The starting design is a 68-residue helical minibinder, and its target is a hemerythrin-like domain-containing protein from Myxococcia.

Target sequence: MAHSLQRIRVEDDEREEQMSDEPLMPSEVRRKVLSQHREIEQMLSELEAGVAHLGDGSVDAGQVKRAAYALRGILELHMNFEETHMVPAINDADGFGPERVRHLHSEHADQRRELDRLVDQIREASSADDLKGSVTKLAAMLRKDIEEEERDYVNEKLLRDHIMPSDTFGG

Starting design: MDDKELRDTLKELGVDEKDIDEYVEIFKKEVKNEKDLAKLLGEIEEKYDVKVDNAFKEFAVKVLKEKQ

Structure prediction before any mutation:
């Protein structure tokens, strides 16, 4: 699934308006977010391995910078995916949904700002030590953010498929 | 998918004229998903020392979806 700076339509439907949007089931959102997290973690490991080899000449700074820029791109698409698909699922999950959505948006704004700052540091790094330090900070930030998100949002308690009897209950 | 629009956008980013044909071909033949796209954009950002902005990212995602 791409995303996802726009509302995504998956079409081919003779079906109603509900199907004109391409909403994903909460369980599918959970699976896709977890898959994206594992891919981000693999990219982090590759980036860290790259900086570890700067001193032996097998990796140059350009390779590390290219990998960091690619990782930033993946992260921005990932946050867009979450805002398009996970936010609605979280909003509807229980009575705390709207507050969780506000918190998630605030966290994403902070994450985008820190990501921009750390990638700018990587772009401007003039030594292998500076580059390694910036990559270490980026990896630590991203791993922490992933862990917290999986604890707080990307779990089977909030992102679950269920029969929706709520419309049938009057009170 | 309009090759002219993609070429013009690459020029605006700062991609050298001599490289544009190669990047257009990579985008059309090798970029199949968002990860491939992120890698291509990262290569451009490093090679030409430019920052790829949100407008270009949105354009590239649109073109990627039209391929599918």
């Amino acid at each position: 699934m791409a995303h996802s700076l726009q509302r995504i339509r998956v079409e081919d439907d003779e079906r109603e308006e509900q199907m004109s949007d391409e909403p994903l089931m909460p369980s599918e959102v959970r699976r896709k977010v977890l898959s994206q997290h594992r891919e981000i973690e693999q990219m982090l490991s590759e980036l860290e391995a790259g900086v570890a080899h700067l001193g032996d000449g097998s990796v140059d700074a350009g390779q590390v910078k290219r990998a960091a820029y690619a990782l930033r791109g993946i992260l921005e698409l990932h946050m867009n995916f979450e805002e398009t698909h996970m936010v609605p699922a979280i909003n509807d999950a229980d009575g705390f949904g709207p507050e969780r959505v506000r918190h998630l948006h605030s966290e994403h704004a902070d994450q985008r700002r820190e990501l921009d700052r750390l990638v700018d540091q990587i772009r401007e790094a003039s030594s292998a030590d500076d580059l390694k330090g910036s990559v270490t900070k980026l990896a630590a930030m991203l791993r922490k953010d992933i862990e917290e998100e999986e604890r707080d949002y990307v779990n089977e308690k909030l992102l679950r498929d269920h029969i929706m009897p709520s419309d049938t209950f009057g009170g | 998918m309009d090759d002219k629009e993609l070429r013009d956008t690459l020029k605006e980013l700062g991609v050298d004229e001599k490289d544009i044909d190669e990047y257009v071909e990579i985008f059309k033949k090798e970029v199949k998903n968002e990860k491939d796209l992120a890698k291509l954009l990262g290569e451009i950002e490093e090679k030409y020392d430019v920052k790829v902005d949100n407008a270009f990212k949105e354009f590239a995602v649109k073109v990627l979806k039209e391929k599918q």

The binder lies against the target mainly through its helix 3. There, Glu34, Lys35 and Ala38 cover a largely nonpolar patch formed by target Ala70, Gly73, Ile74 and Leu77, while Glu43, Glu45 and Glu46 sit around target Arg66 and Tyr69. Salt bridges run from binder Lys35, Glu45, Glu46, Lys51 and Lys57 to the target. Every structure and binding effect described here comes from a model, and none is an experimental measurement. Each round is compared with the working design, the best one up to that point.

## Round 1

Q: What does p.Ala38Gly, in helix 3, do to the starting design?

A: Predicted binding is greatly reduced, so the alanine stays. Binder Ala38 rests on target Ala70, Gly73 and Ile74, whereas the glycine variant cannot be placed reliably on the target. Losing the methyl group probably leaves a gap, and glycine may also loosen the helix.

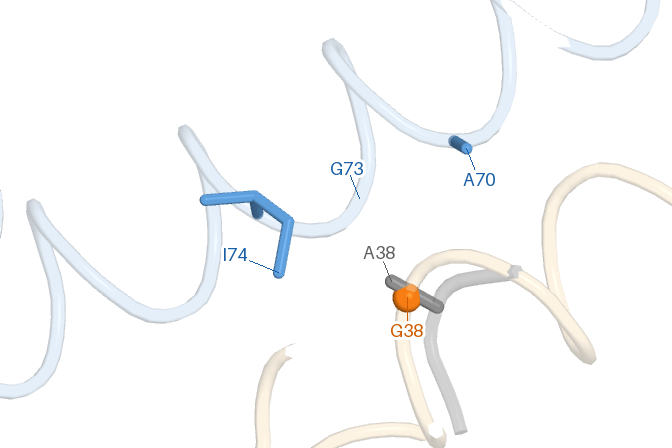
The p.Ala38Gly site by target Ala70, Gly73 and Ile74, with the old side chain gray, the new one orange and target residues blue. These views use one predicted model apiece and draw its polar contacts as dashes; the text counts only contacts that most of the models share.

## Round 2

Q: How does p.Lys51Gln, in the loop after helix 3, fare?

A: Predicted binding is essentially unchanged, and the replacement is not kept. Binder Lys51 forms a salt bridge with target Asp120 but also sits near the like-charged Arg72. Glutamine only grazes target Asp120 and Arg123 in a shifted pose. Removing an attraction and a repulsion together may roughly cancel out.

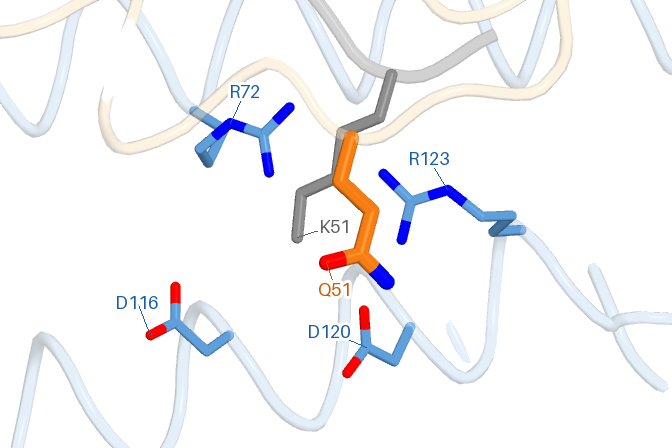
The p.Lys51Gln site with target Arg72, Asp116, Asp120 and Arg123.

## Round 3

Q: What follows from p.Glu45Trp + p.Glu46Tyr + p.Glu58Phe?

A: Predicted binding is reduced, and the working design stands. Binder Trp45 lies against target Tyr69 and Arg72, and Tyr46 against target Lys65, Arg66 and Tyr69, with a backbone hydrogen bond to Arg123. Phe58 finds no lasting contact. The glutamates' salt bridges to target Arg66, Arg72 and Arg123 are gone, as is the one from binder Lys57 to target Glu76. The added packing may not repay those losses.

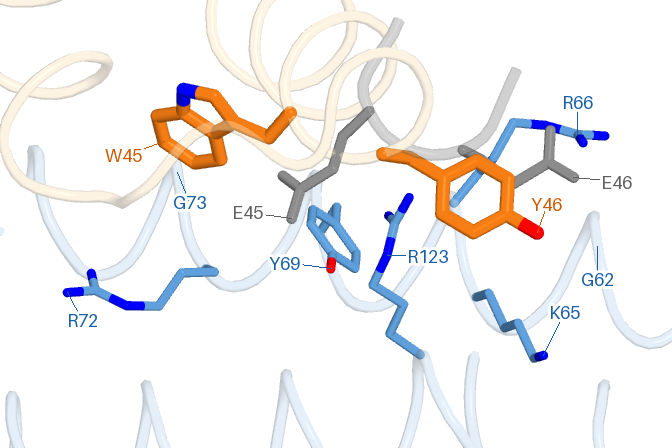
The p.Glu45Trp and p.Glu46Tyr sites with target Lys65, Arg66, Tyr69, Arg72 and Arg123.

## Round 4

Q: What is the effect of p.Glu34Arg + p.Glu45Gln + p.Glu46Gln + p.Lys51Arg?

A: Predicted binding is sharply reduced, and the set is dropped. No dependable pose emerges. The glutamines remove the charges that paired with target Arg66, Arg72 and Arg123, while arginine replaces the binder glutamate beside target Leu77. A more positive binder plausibly suits this arginine-rich surface poorly, though no one replacement can be blamed.

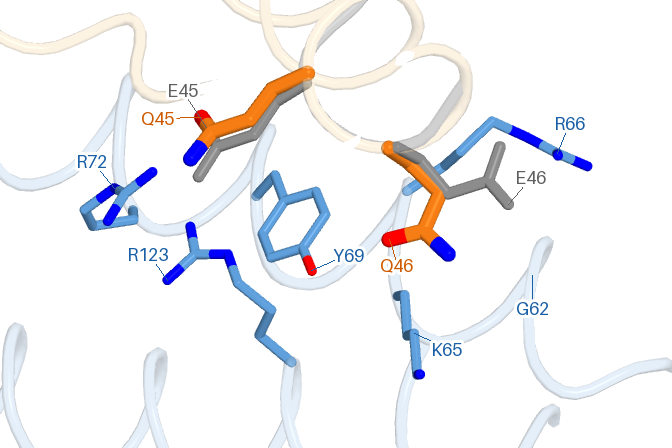
The p.Glu45Gln and p.Glu46Gln sites, overlaid on the earlier pose, with target Arg66, Tyr69, Arg72 and Arg123.

## Round 5

Q: How does the design respond to p.Lys35Ile + p.Lys39Trp + p.Gly42His + p.Lys65Tyr?

A: With predicted binding greatly reduced, none is kept. The model finds no convincing placement. Isoleucine cannot form the salt bridge from binder Lys35 to target Glu39. Binder positions 39 and 42 only brushed the target around Ala70, and tryptophan and histidine may be too bulky there.

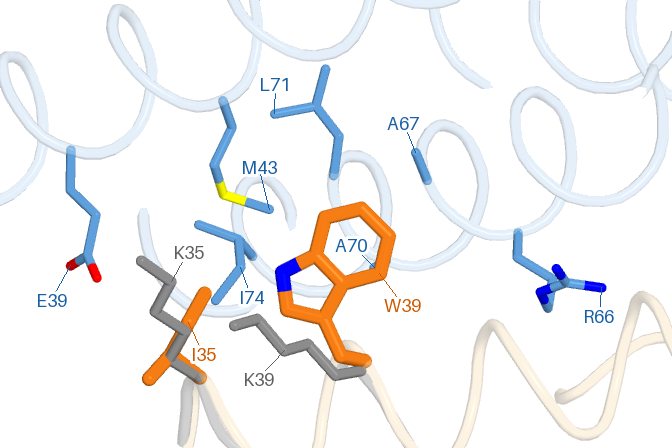
The p.Lys35Ile and p.Lys39Trp sites, overlaid on the earlier pose, with target Glu39, Met43, Ala70 and Ile74.

## Round 6

Q: What does p.Gly42Ala, in helix 3, do?

A: Predicted binding is greatly improved, and this becomes the working design. Binder Gly42 only skims target Arg66, Tyr69 and Ala70. With a shift in pose, alanine settles against Tyr69 and Ala70. Its methyl group probably fills a small nonpolar space, and alanine also favors a helix more than glycine does.

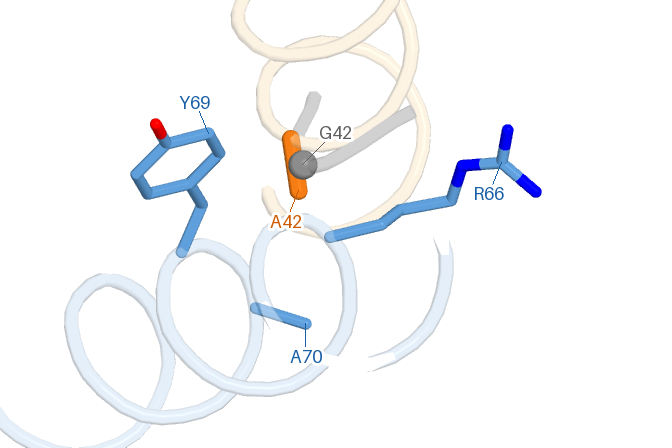
The p.Gly42Ala site with target Arg66, Tyr69 and Ala70.

## Round 7

Q: What comes of p.Glu46Phe + p.Asn54Arg + p.Glu58Leu + p.Leu64Met?

A: Predicted binding is improved, and all four are carried forward. Binder Phe46 keeps the glutamate's contacts with target Gly62, Arg66 and Tyr69 and adds Lys65, while binder Glu43 now supplies the salt bridge to Arg66. In helix 4, Arg54 newly reaches target Glu76 and Arg112, despite the latter's like charge, and Leu58 meets target Asn80. Met64 stays off the interface. The broader contact may outweigh the lost bridge from binder Lys35 to target Glu39, but the credit cannot be divided.

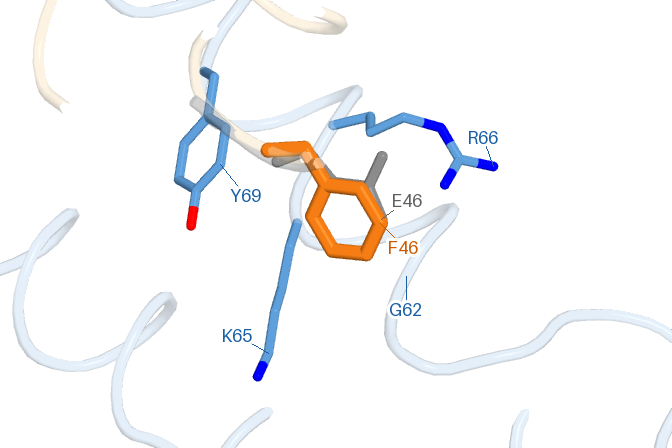
The p.Glu46Phe site with target Gly62, Lys65, Arg66 and Tyr69.

## Round 8

Q: How does p.Phe27Leu, in helix 2, compare?

A: Predicted binding is reduced, so phenylalanine remains. Neither side chain holds a contact with the target, and the shifted pose even restores the bridge from binder Lys35 to target Glu39. The contacts do not explain the result; the larger ring may support the binder's own fold.

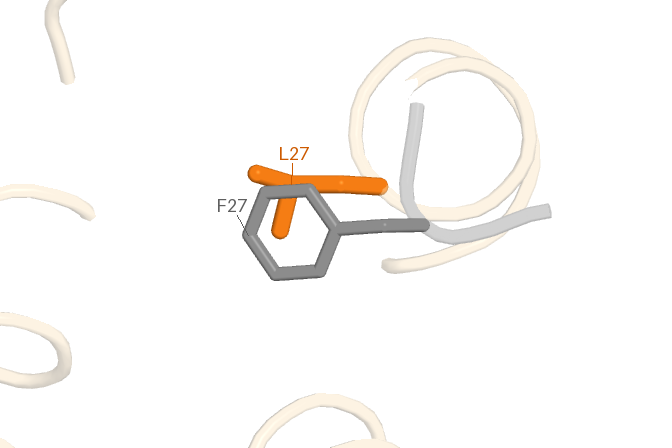
The p.Phe27Leu site, with no target residue near enough to draw.

## Round 9

Q: What happens with p.Glu5Asp + p.Glu34Gln + p.Glu43Asp + p.Phe46Gln?

A: The set leaves predicted binding greatly reduced and is discarded. Binder Asp43 still pairs with target Arg66, Gln34 keeps target Leu77 and adds Met19, and Asp5 is away from the interface. Gln46, however, retains only target Tyr69, giving up Gly62, Lys65 and Arg66. That is a likely cause, though binder Asp53 also ends up near the like-charged target Asp116.

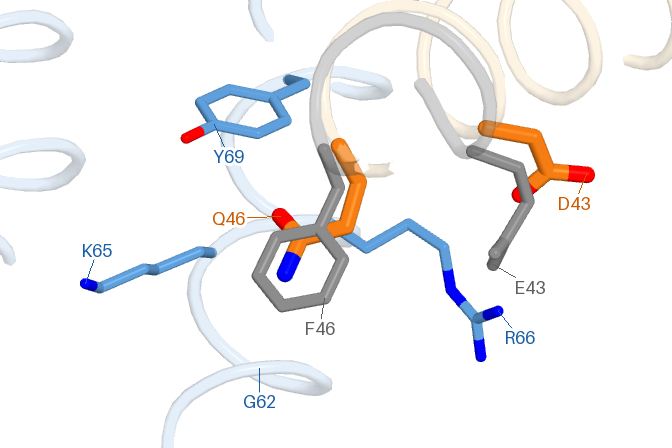
The p.Phe46Gln and p.Glu43Asp sites with target Gly62, Lys65, Arg66 and Tyr69.

## Round 10

Q: Where does p.Leu13Phe + p.Val52Asp + p.Val61Ala leave the design?

A: Predicted binding is sharply reduced, and the working design stands. Binder Val61 rests on target Leu77, which the shorter alanine hardly reaches. As the pose moves, binder Lys51 also loses its salt bridge to target Asp116. Positions 13 and 52 have no steady target contact before or after, but a ring and a new charge there could disturb the fold.

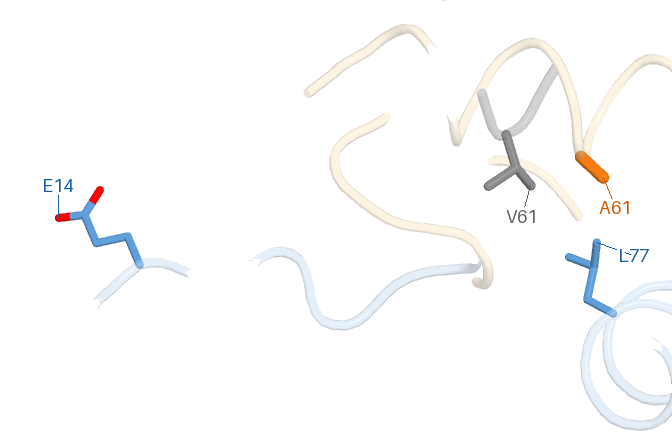
The p.Val61Ala site with target Glu14 and Leu77.

## Round 11

Q: What does p.Lys57Val, in helix 4, do?

A: Predicted binding is about unchanged, and lysine is retained. Binder Lys57 touches target Gly73 and pairs with Glu76, but lies near the positive Arg72. Valine gives up all of this and leans on target Leu77 instead, while nearby salt bridges change partners. The nonpolar contact and relieved repulsion seem to offset the lost charge pair.

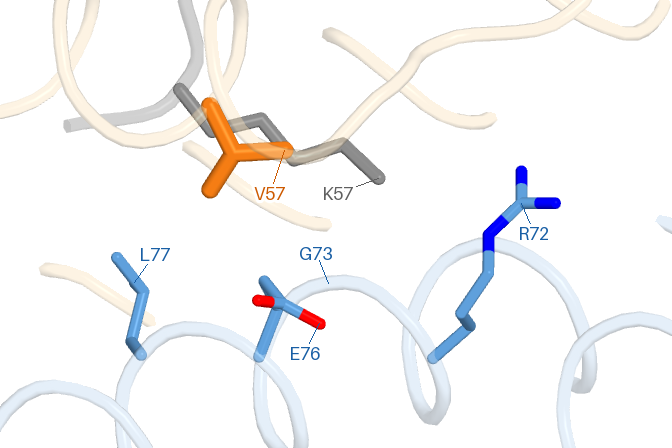
The p.Lys57Val site with target Arg72, Gly73, Glu76 and Leu77.

## Round 12

Q: How does p.Phe46Met, in helix 3, fare?

A: Predicted binding is greatly reduced, so Phe46 stays. Methionine still meets target Lys65, Arg66 and Tyr69 but loses Gly62, and a new salt bridge from binder Arg54 to target Glu83 does not compensate. Since this replacement comes alone, it shows that the model prefers phenylalanine here, probably because a flat, rigid ring fits the patch better than a flexible chain.

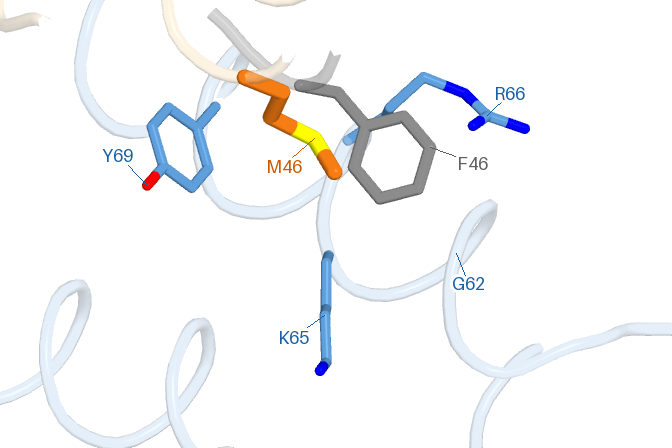
The p.Phe46Met site with target Gly62, Lys65, Arg66 and Tyr69.

## Round 13

Q: What results from p.Glu45Gly + p.Phe46Tyr + p.Phe56Arg + p.Phe59Leu?

A: Again predicted binding is greatly reduced, and nothing is adopted. The binder takes a different pose. Gly45 loses the salt bridge to target Arg72 and most of the contact with Tyr69, while Tyr46 keeps target Lys65, Arg66 and Tyr69 but misses Gly62. Binder Phe56 and Phe59 have no lasting target contact, so replacing them may act through the fold. The tyrosine's own share is unknown.

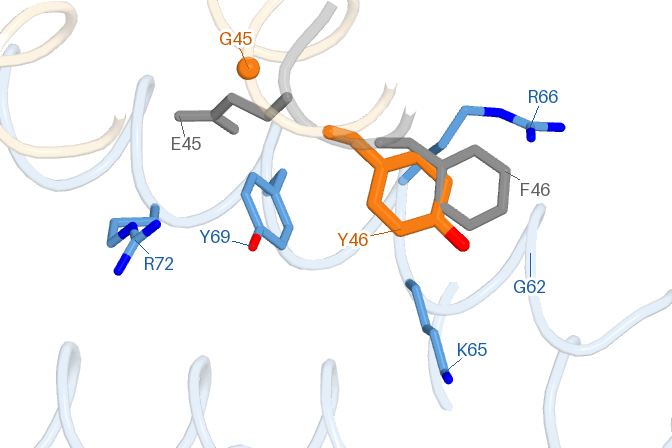
The p.Phe46Tyr and p.Glu45Gly sites with target Gly62, Lys65, Arg66, Tyr69 and Arg72.

## Round 14

Q: What is the effect of p.Leu6Ile + p.Lys11Arg + p.Lys67Leu?

A: Predicted binding is improved, and all three join the working design. Binder positions 6 and 11 are in helix 1, and 67 is at the end of helix 4. None holds a target contact before or after, so the interface does not explain the gain. An effect on the binder's own structure is possible.

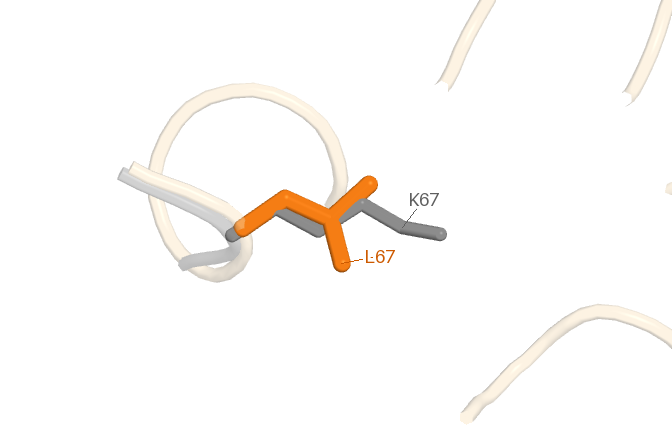
The p.Lys67Leu site, with no target residue within drawing range.

## Round 15

Q: How does the design respond to p.Lys35Ser + p.Ala38Gly + p.Asp49Ser + p.Val61Glu?

A: Predicted binding is sharply reduced, and the set is rejected. No trustworthy pose remains. The serines replace binder Lys35, which lay on target Met43, and Asp49, which paired with target Arg123. Glu61 puts a charge where valine met the nonpolar target Leu77. Gly38 was very costly alone in round 1, so the other three cannot be judged separately.

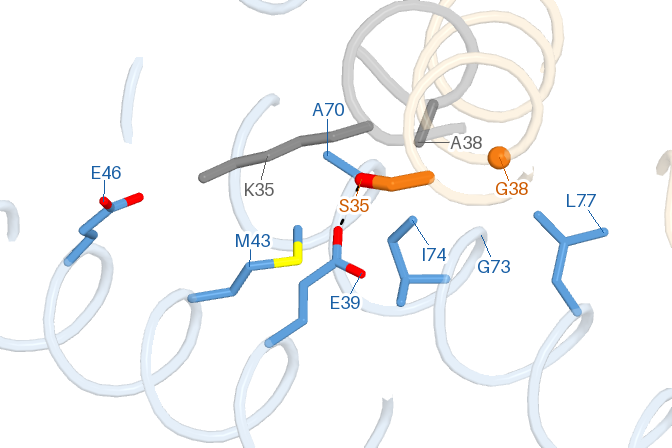
The p.Lys35Ser and p.Ala38Gly sites, overlooking target Met43, Ala70, Gly73 and Ile74.

## Round 16

Q: What follows from p.Lys32Leu + p.Ala42Val + p.Arg54Gln?

A: These leave predicted binding greatly reduced and are not kept. The complex cannot be modelled with confidence. Binder Ala42 fits against target Tyr69 and Ala70, where branched valine may be too large, and valine also suits a helix less well. Glutamine shortens the binder side chain that reached target Glu76 and Arg112, while loop position 32 had no steady contact. Crowding at 42 is plausible but not isolated.

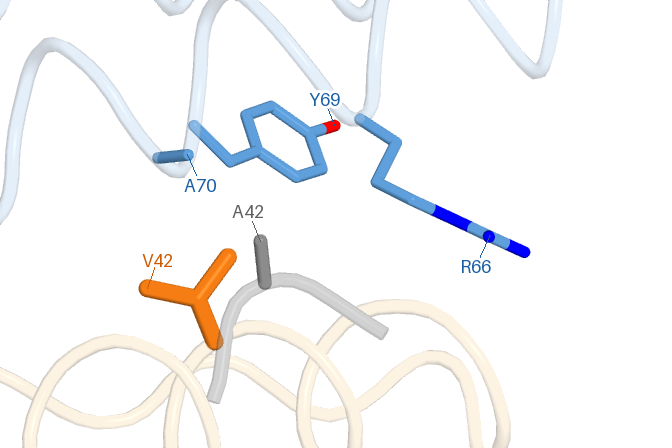
The p.Ala42Val site with target Arg66, Tyr69 and Ala70.

## Round 17

Q: What comes of p.Lys35Leu + p.Ala38Gly + p.Phe46Asn + p.Lys65Tyr?

A: Predicted binding is greatly reduced, and the working design stands. The model settles on no reliable pose. Binder positions 38 and 46, both sensitive to single replacements, lose the methyl group against target Ala70 and Ile74 and the ring against target Gly62, Lys65, Arg66 and Tyr69. Those losses probably mask any effect of replacing binder Lys35 and Lys65, which touched target Met43 and Gln18 respectively.

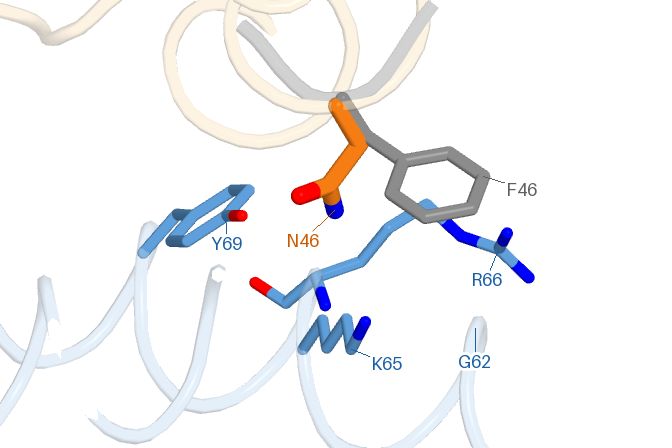
The p.Phe46Asn site, overlaid on the earlier pose, with target Gly62, Lys65, Arg66 and Tyr69.

## What the predictions favor

The best design comes from round 14 and carries p.Leu6Ile + p.Lys11Arg + p.Gly42Ala + p.Glu46Phe + p.Asn54Arg + p.Glu58Leu + p.Leu64Met + p.Lys67Leu. Its predicted binding is greatly improved over the start, and its interface is modelled with confidence.

Final design: MDDKEIRDTLRELGVDEKDIDEYVEIFKKEVKNEKDLAKLLAEIEFKYDVKVDRAFKLFAVKVMKELQ

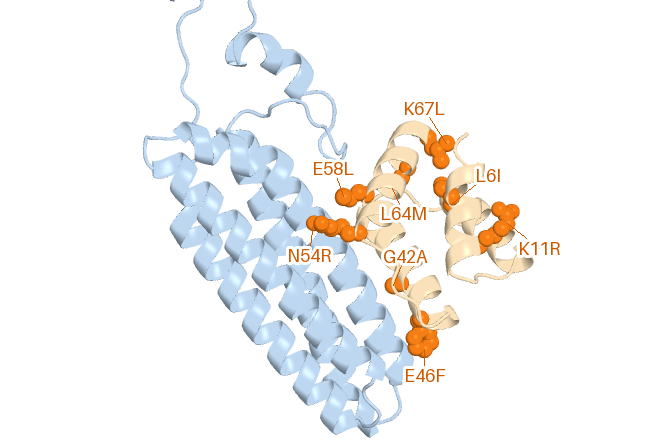
The whole final complex, with the target pale blue, the binder pale orange and side chains that differ from the start as orange spheres.

The predictions favor three anchors along binder helix 3, each supported by a single replacement: alanine at 38 against target Ala70 and Ile74, alanine at 42 against target Tyr69 and Ala70, and phenylalanine at 46 across target Gly62, Lys65, Arg66 and Tyr69.

Evidence from combined replacements, which is less certain, favors acidic binder residues at 43, 45 and 49, facing target Arg66, Arg72 and Arg123. It also favors nonpolar Leu58 and Val61 by target Leu77, and Arg54 reaching toward target Glu76. Binder positions 51 and 57 face mixed charges, and each tolerates the neutral residue tried.

The predictions argue against glycine at 38 or 42, methionine at 46 and shrinking Phe27, even though it lies outside the interface. More tentatively, they disfavor anything larger than alanine at 42, polar amides at 46, a smaller or charged side chain at 61, and stripping away the acidic residues that face the target's arginines.